Side-chain swaps in an antibody Fv modelled against a bacterial DPH-type MB domain

The starting design was an antibody Fv whose heavy chain (HC) and light chain (LC) sat across a helix and a strand of the target, a bacterial DPH-type MB domain-containing protein. All structures and outcomes described here were computed, with each design assessed at its predicted interface, and none was measured.

Target sequence: MNIVYDSDLSDELKPSVEEVIKESITEPCSCGCDEIYVSIQDGNKIDVKCYDCGTSYFELEVEIEEEEIAT

Starting design: VH: EVQLVESGGGLVQPGGSLRLSCAASGFTLNDYSIHWVRQAPGKGLEWVASIVARLRFRYYADSVKGRFTISADTSKNTAYLQMNSLRAEDTAVYYCARVQEDDGRYMLLYWGQGTLVTVSS VL: DIQMTQSPSSLSASVGDRVTITCRASQSISNYVAWYQQKPGKAPKLLIYSNSNLQSGVPSRFSGSRSGTDFTLTISSLQPEDFATYYCQQGAGSPYYTFGQGTKVEIK

Predicted starting complex, target first:
Amino acid sequence: MNIVYDSDLSDELKPSVEEVIKESITEPCSCGCDEIYVSIQDGNKIDVKCYDCGTSYFELEVEIEEEEIAT
Amino acid sequence: EVQLVESGGGLVQPGGSLRLSCAASGFTLNDYSIHWVRQAPGKGLEWVASIVARLRFRYYADSVKGRFTISADTSKNTAYLQMNSLRAEDTAVYYCARVQEDDGRYMLLYWGQGTLVTVSS
Amino acid sequence: DIQMTQSPSSLSASVGDRVTITCRASQSISNYVAWYQQKPGKAPKLLIYSNSNLQSGVPSRFSGSRSGTDFTLTISSLQPEDFATYYCQQGAGSPYYTFGQGTKVEIK
């Protein structure tokens, strides 16, 4: 399965998101597509969906550490 | 021996808040996902929330999104469920559970005893 | 979401009877089904994982099988201790879990 990441998703998150996708999505979408699109909103809300039909597989939140706000 | 012990349940008014704890022993919390599953009186099982502590990924059922927050304190080997804006339909026994060790990401082998949350006027 | 439609909602049977409980998934889920037993006042107990694999310590009278999107839990010879409610659970939409509505088994 091929994973296409939105440009706003940080490179640091990609290995962890890929790990969850490989564990959770083991077969192509019911529409027949085997490509997955990963997008991020609000800096921490990740949506994982079929690239072709846009059906969402799941959504997750990334926990934000407090020291990350000190910029 | 793997054990999970829930605590923090009780009686609360609608709109109130409550924090549940899931104390884990016999394994390192950071190595597994932890899941909250609830059961309303006389009803079936409903998944509520999950955390993959190592990855800091959190997942919620639509019925609780924006109201409940799952978290973990790996130094205390304990997971938490912060419940805000509670409603009567949130009344249930709340279980925490851990997956099976092998290929067990969807199989809940270890369960706590449950803690009762009652939301009533 | 993947729905699991479980039937029957309840049944009564005699000791020694063969009992079957069915769950139908709303879409293809491969073998990603688990079955749980729950007795009153207790947490659920995992019986079957990955459709047909018996969890350690579970009696061999329990088995799971699949035909397409229909999944069946079978108790080959019902025992008095099998009085409980049984749930199927899909794991294909992991990390999301969906449970069947439950089947209450009563022993006459």

Residues are numbered sequentially along each chain, without an antibody numbering scheme, and binder residues are marked HC or LC. CDR-H2 made much of the starting interface. HC F57 lay between the target's helix (S16, V17, V20) and strand (L60, V62), while HC R56 and HC R58 formed backbone hydrogen bonds with target E63 and E61. HC R54, R56, R58 and K65 made salt bridges with target E19, E65, E61 and E59, respectively. In the light chain, LC P95 and LC Y96 rested on target F58. Each trial was compared with the parent, meaning the best design up to that point.

Trial 1 combined HC Y59F in CDR-H2 with LC A92G in CDR-L3, and was predicted to stabilize the complex. The tyrosine had packed against target F58 and L60, and the phenylalanine kept these contacts while adding target V20. Removing the hydroxyl plausibly suited this nonpolar patch. The glycine, like the alanine before it, only brushed the end of the target helix, and HC R105 gained a salt bridge with target E23. Neither swap could be credited alone, and both were carried into the new parent.

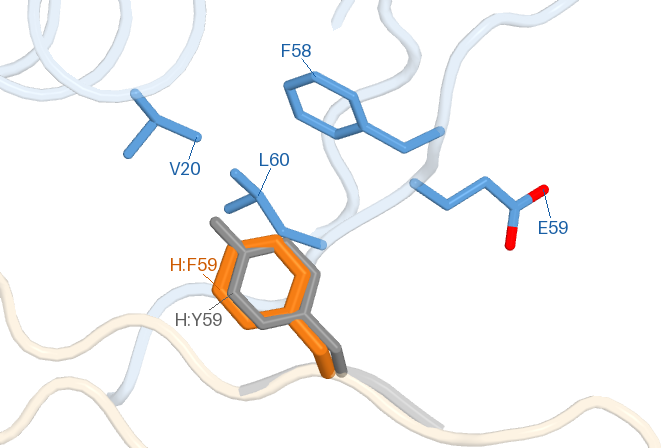
HC Y59F beside target V20, F58, E59 and L60, with the old side chain in gray, the new one in orange and target residues in blue. These views use one predicted model apiece and draw its polar contacts as dashes; the text follows the consensus of the predictions, so the two can differ.

Trial 2 paired HC F59L with LC Y32F in CDR-L1, and was predicted to destabilize the complex. The leucine held on to target L60 but lost V20 and F58, suggesting that it was too small to span the patch. LC position 32 grazed target E23 with either ring. Although HC F57 gained packing against target I46, the parent was retained.

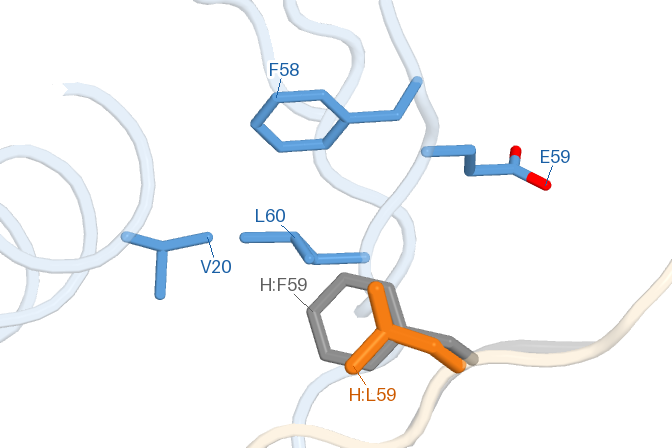
HC F59L with target V20, F58, E59 and L60.

In trial 3, the CDR-H2 swap HC R54S was predicted to destabilize the complex. The arginine had formed a salt bridge with E19 on the target helix, whereas the short, uncharged serine made no lasting contact. A new salt bridge between HC R56 and target E12 apparently did not make up for the loss.

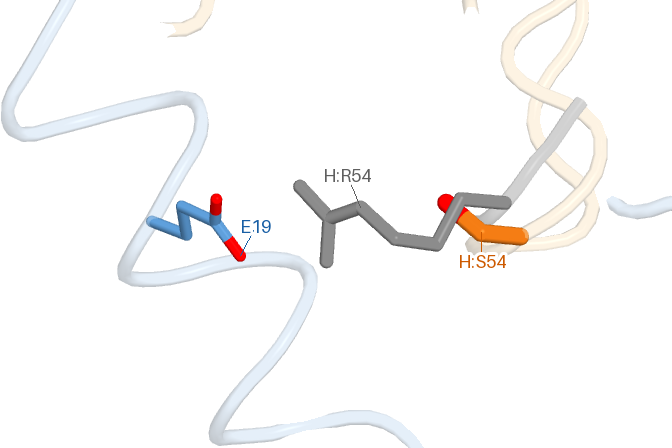
HC R54S with target E19.

Trial 4 introduced HC L55N and HC R56H, neighbours in CDR-H2, with a destabilizing predicted effect. The leucine had packed against target S16 and E19, but the asparagine only skimmed S16. The histidine, shorter than arginine and mostly uncharged, lost the salt bridge with target E65 and the hydrogen bonds to target E63. Either loss could have accounted for the outcome.

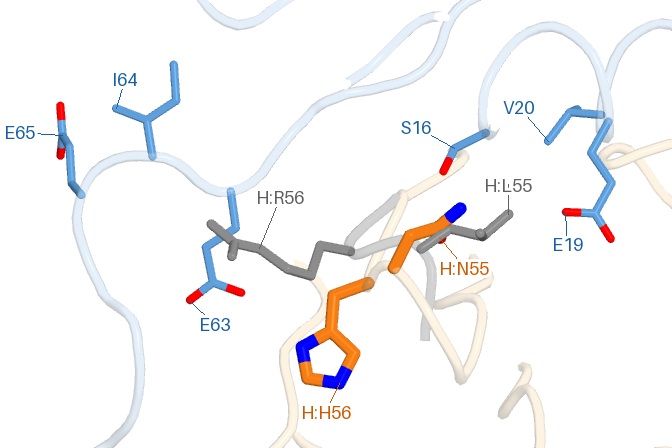
HC L55N and HC R56H with target S16, E19, V20, E63, I64 and E65.

Trial 5 made HC Y106H in CDR-H3 and LC S30P in CDR-L1, and left predicted stability essentially unchanged. The tyrosine had packed against and hydrogen-bonded to target E23 and S24, while the histidine had no persistent contact. The proline packed against target E27, which the serine had scarcely reached. The loss and gain may have offset each other, or both may have been minor. Neither swap was kept.

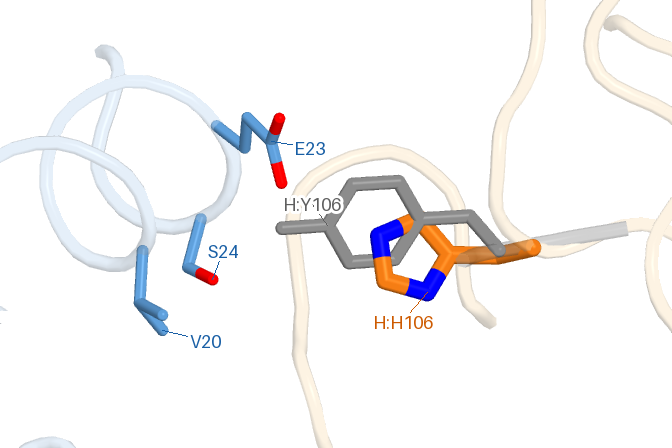
HC Y106H with target V20, E23 and S24.

In trial 6, HC L55I together with LC G92L was predicted to destabilize the complex greatly. No reliable binding arrangement emerged, so the new contacts could not be assessed. Isoleucine branches next to the backbone and might have fitted poorly against target S16 and E19, or the added leucine might have crowded target E23, S24 and T26. The trial did not separate these possibilities.

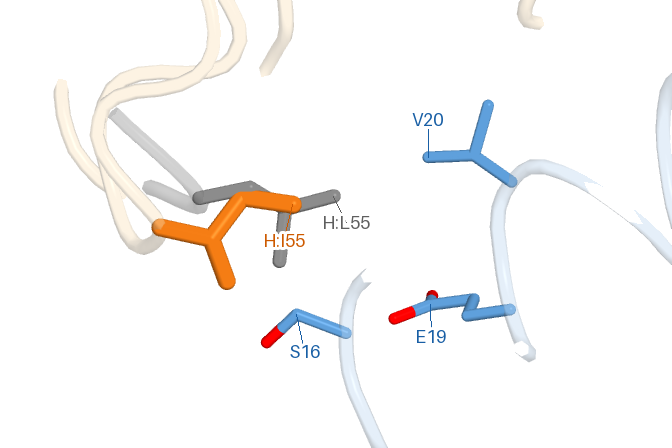
HC L55I with target S16, E19 and V20.

Trial 7 tested HC F57R alone, and the predicted destabilization was large. The phenylalanine had packed against target S16, V17, V20, L60 and V62, and with arginine the Fv could no longer be placed with confidence. Burying a charge among these mostly nonpolar side chains was probably costly, despite the target's overall acidity.

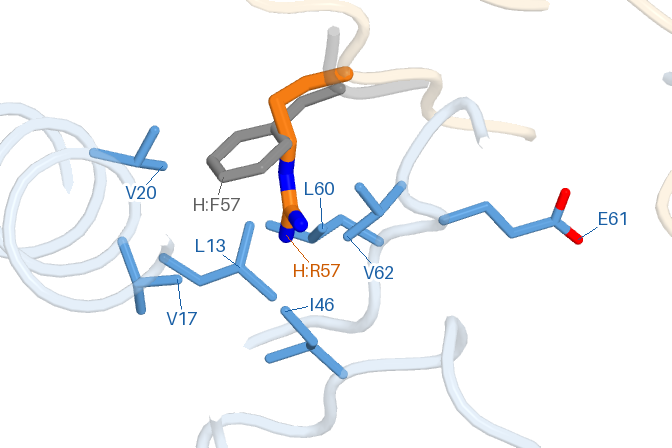
HC F57R laid onto the parent's pose, with target L13, V17, V20, I46, L60, E61 and V62.

Trial 8 combined HC F59W with LC Y32N and was predicted to destabilize the complex. Like leucine earlier, tryptophan retained only target L60, so shape seemed to matter here more than bulk. The asparagine gave up the tyrosine's light touch on target E23. Elsewhere, HC Y60 lost its packing on target E61, while HC R58 gained packing there, HC F57 reached target I46 and LC S94 formed a backbone-to-backbone hydrogen bond with target S24. The parent stayed in place.

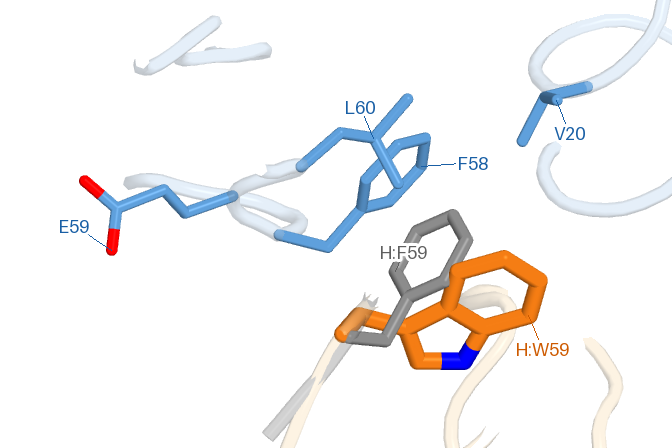
HC F59W with target V20, F58, E59 and L60.

For trial 9, LC S30L and the CDR-L3 swap LC Y96R, the prediction was neutral. The arginine still packed against target F58 but lacked the tyrosine's hydrogen bond to the backbone of target E59, and the leucine made no stable contact. Nearby, LC I29 and LC N31 gained contacts with target Y57 and E27, respectively, while HC R105 lost its salt bridge with target E23. These changes may have balanced out, and the swaps were dropped.

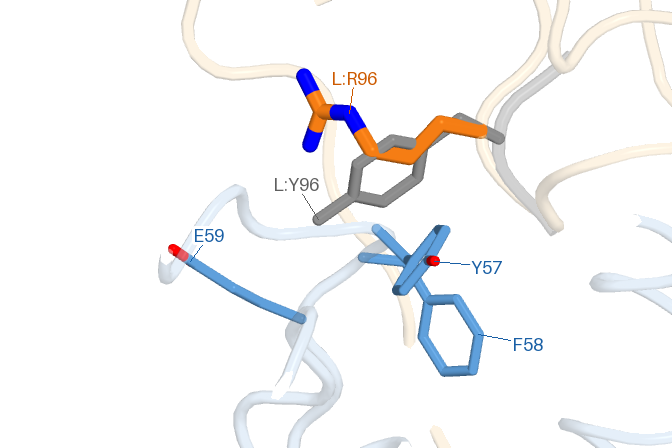
LC Y96R with target Y57, F58 and E59.

In trial 10, HC L55R by itself was predicted to be strongly destabilizing. The leucine had rested against target S16 and E19, and its replacement left no dependable model of the complex. Nearby target E19 was thus not enough to make a positive charge favorable. A long, charged side chain next to HC R54 and HC R56 may have disturbed the loop, although no contacts were available to confirm this.

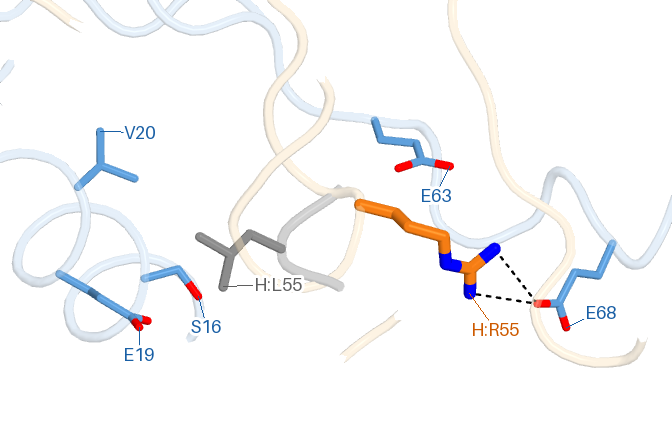
HC L55R with target S16, E19, V20, E63 and E68.

Trial 11, HC V52I in CDR-H2, was predicted to stabilize the complex. The valine had made no regular contact with the target, whereas the isoleucine, one carbon larger, just reached target V20. It may have filled a little space beside the nonpolar patch, but so faint a contact explained the gain only in part, especially as HC R105 lost its salt bridge with target E23. This variant became the parent.

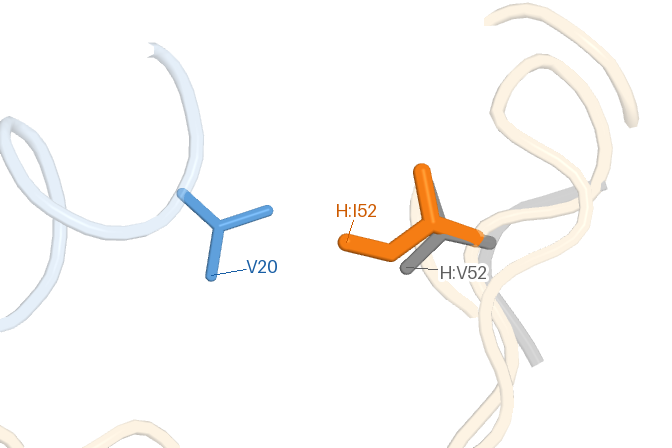
HC V52I with target V20.

In trial 12, LC Y96P was predicted neither to stabilize nor to destabilize the complex appreciably. The proline lost the hydrogen bond to target E59 and only grazed target Y57 and F58, and LC P95 also came off target F58. Meanwhile, LC G93 and LC S94 gained hydrogen bonds with target E23 and S24, suggesting that CDR-L3 could trade strand contacts for helix contacts. The swap was not adopted.

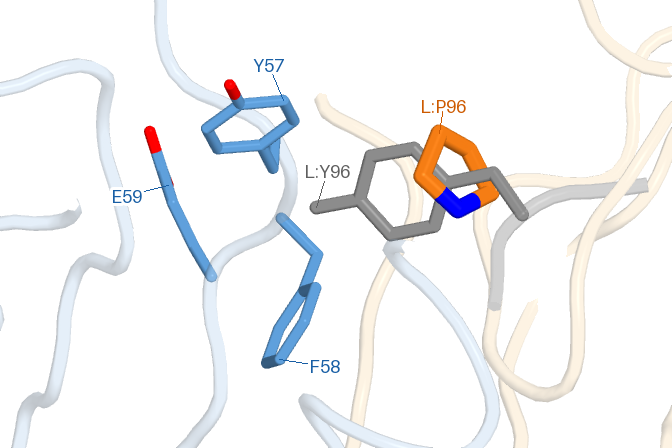
LC Y96P with target Y57, F58 and E59.

Trial 13 joined HC F59P to LC Y32N, and a large destabilization was predicted. The models gave no trustworthy placement of the Fv. Proline removed the ring that had covered target V20, F58 and L60, and could also have distorted the backbone next to HC R58. Because LC Y32N had been compatible with a defined complex in trial 8, the proline was the likelier cause.

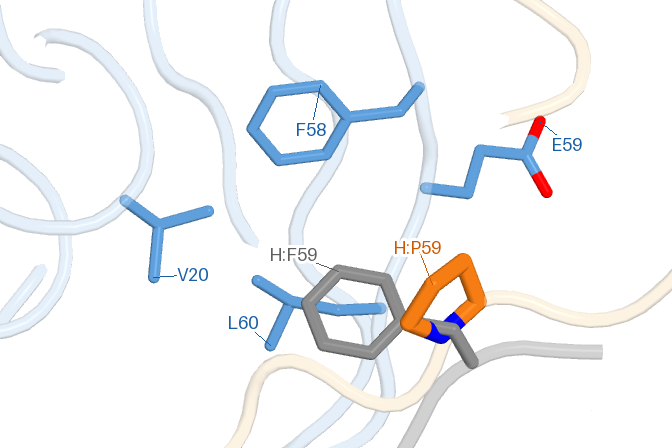
HC F59P laid onto the parent's pose, with target V20, F58, E59 and L60.

Trial 14 paired HC L55K with LC Y96I and was predicted to destabilize the complex. The lysine packed against target S16, E19 and V20, which the leucine touched only lightly in this parent. It also formed a salt bridge with target E19, but HC R54 lost its own, so one ion pair merely replaced another. The isoleucine stayed on target F58 without the hydrogen bond to target E59, and LC P95 lost its packing. Since other swaps at LC position 96 had been tolerated, the lysine was the more probable liability.

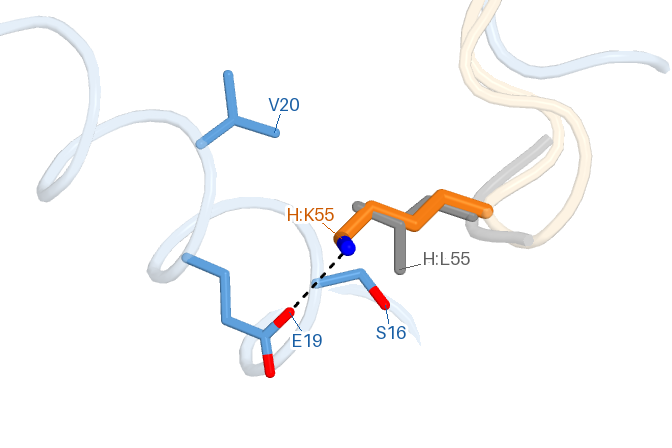
HC L55K with target S16, E19 and V20.

In trial 15, the adjacent CDR-L3 swaps LC P95I and LC Y96S were predicted to stabilize the complex. The isoleucine packed against target F58 as the proline had, while the serine gave up the tyrosine's contacts with target F58 and E59. In the framework, LC R66 gained a salt bridge with target E27. Replacing the rigid proline and bulky tyrosine may have let the light chain settle differently, though neither swap was tested alone. Both were carried forward.

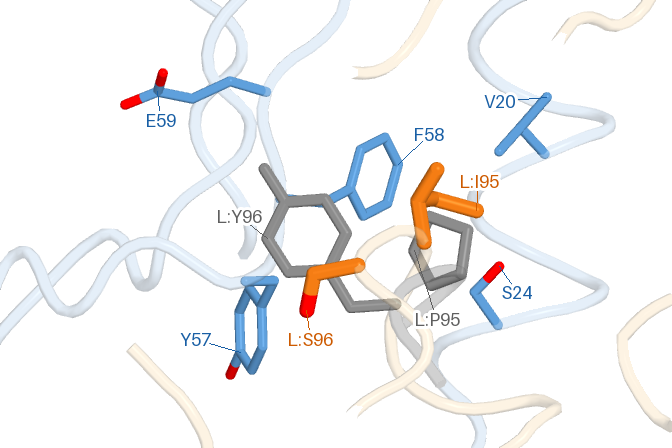
LC P95I and LC Y96S with target V20, S24, Y57, F58 and E59.

The best design overall came from trial 15 and carried HC V52I, HC Y59F, LC A92G, LC P95I and LC Y96S. It was predicted to form a far more stable complex than the starting design, with a confidently modelled interface.

Final design: VH: EVQLVESGGGLVQPGGSLRLSCAASGFTLNDYSIHWVRQAPGKGLEWVASIIARLRFRFYADSVKGRFTISADTSKNTAYLQMNSLRAEDTAVYYCARVQEDDGRYMLLYWGQGTLVTVSS VL: DIQMTQSPSSLSASVGDRVTITCRASQSISNYVAWYQQKPGKAPKLLIYSNSNLQSGVPSRFSGSRSGTDFTLTISSLQPEDFATYYCQQGGGSISYTFGQGTKVEIK

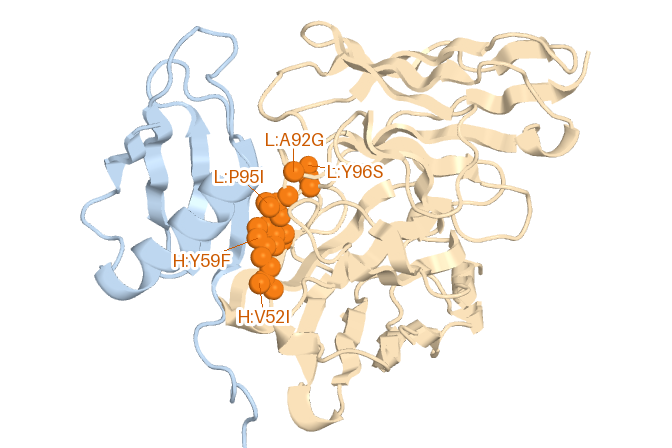
The whole final complex, with the target in pale blue, the binder in pale orange and side chains that differ from the start as orange spheres.

Taken together, the predictions favored nonpolar side chains on the surface shared by the target's helix and strand. Phenylalanine suited HC position 57, against target V17, V20, L60 and V62, and HC position 59, against target F58 and L60. Isoleucine was preferred to valine at HC position 52, and leucine remained the best option tried at HC position 55. Around this core, the favored design placed positive charges opposite glutamates: HC R54 at target E19, HC R105 at E19 and E23, HC R58 at E63, HC K65 at E59 and LC R66 at E27. It also kept the backbone pairing of HC R56 and HC R58 with target E63 and E61. In CDR-L3, it had glycine at position 92 and a nonpolar residue at position 95 against target F58, while position 96 needed no aromatic ring.

The predictions argued against arginine at HC position 55 or 57 and against removing the charge at HC position 54. With less certainty, because the swaps came in pairs, they also disfavored leucine, tryptophan or proline at HC position 59, histidine at HC position 56 and leucine at LC position 92. Positive charge appeared useful on this acidic target where it could reach a glutamate without intruding on the nonpolar core or displacing an existing salt bridge.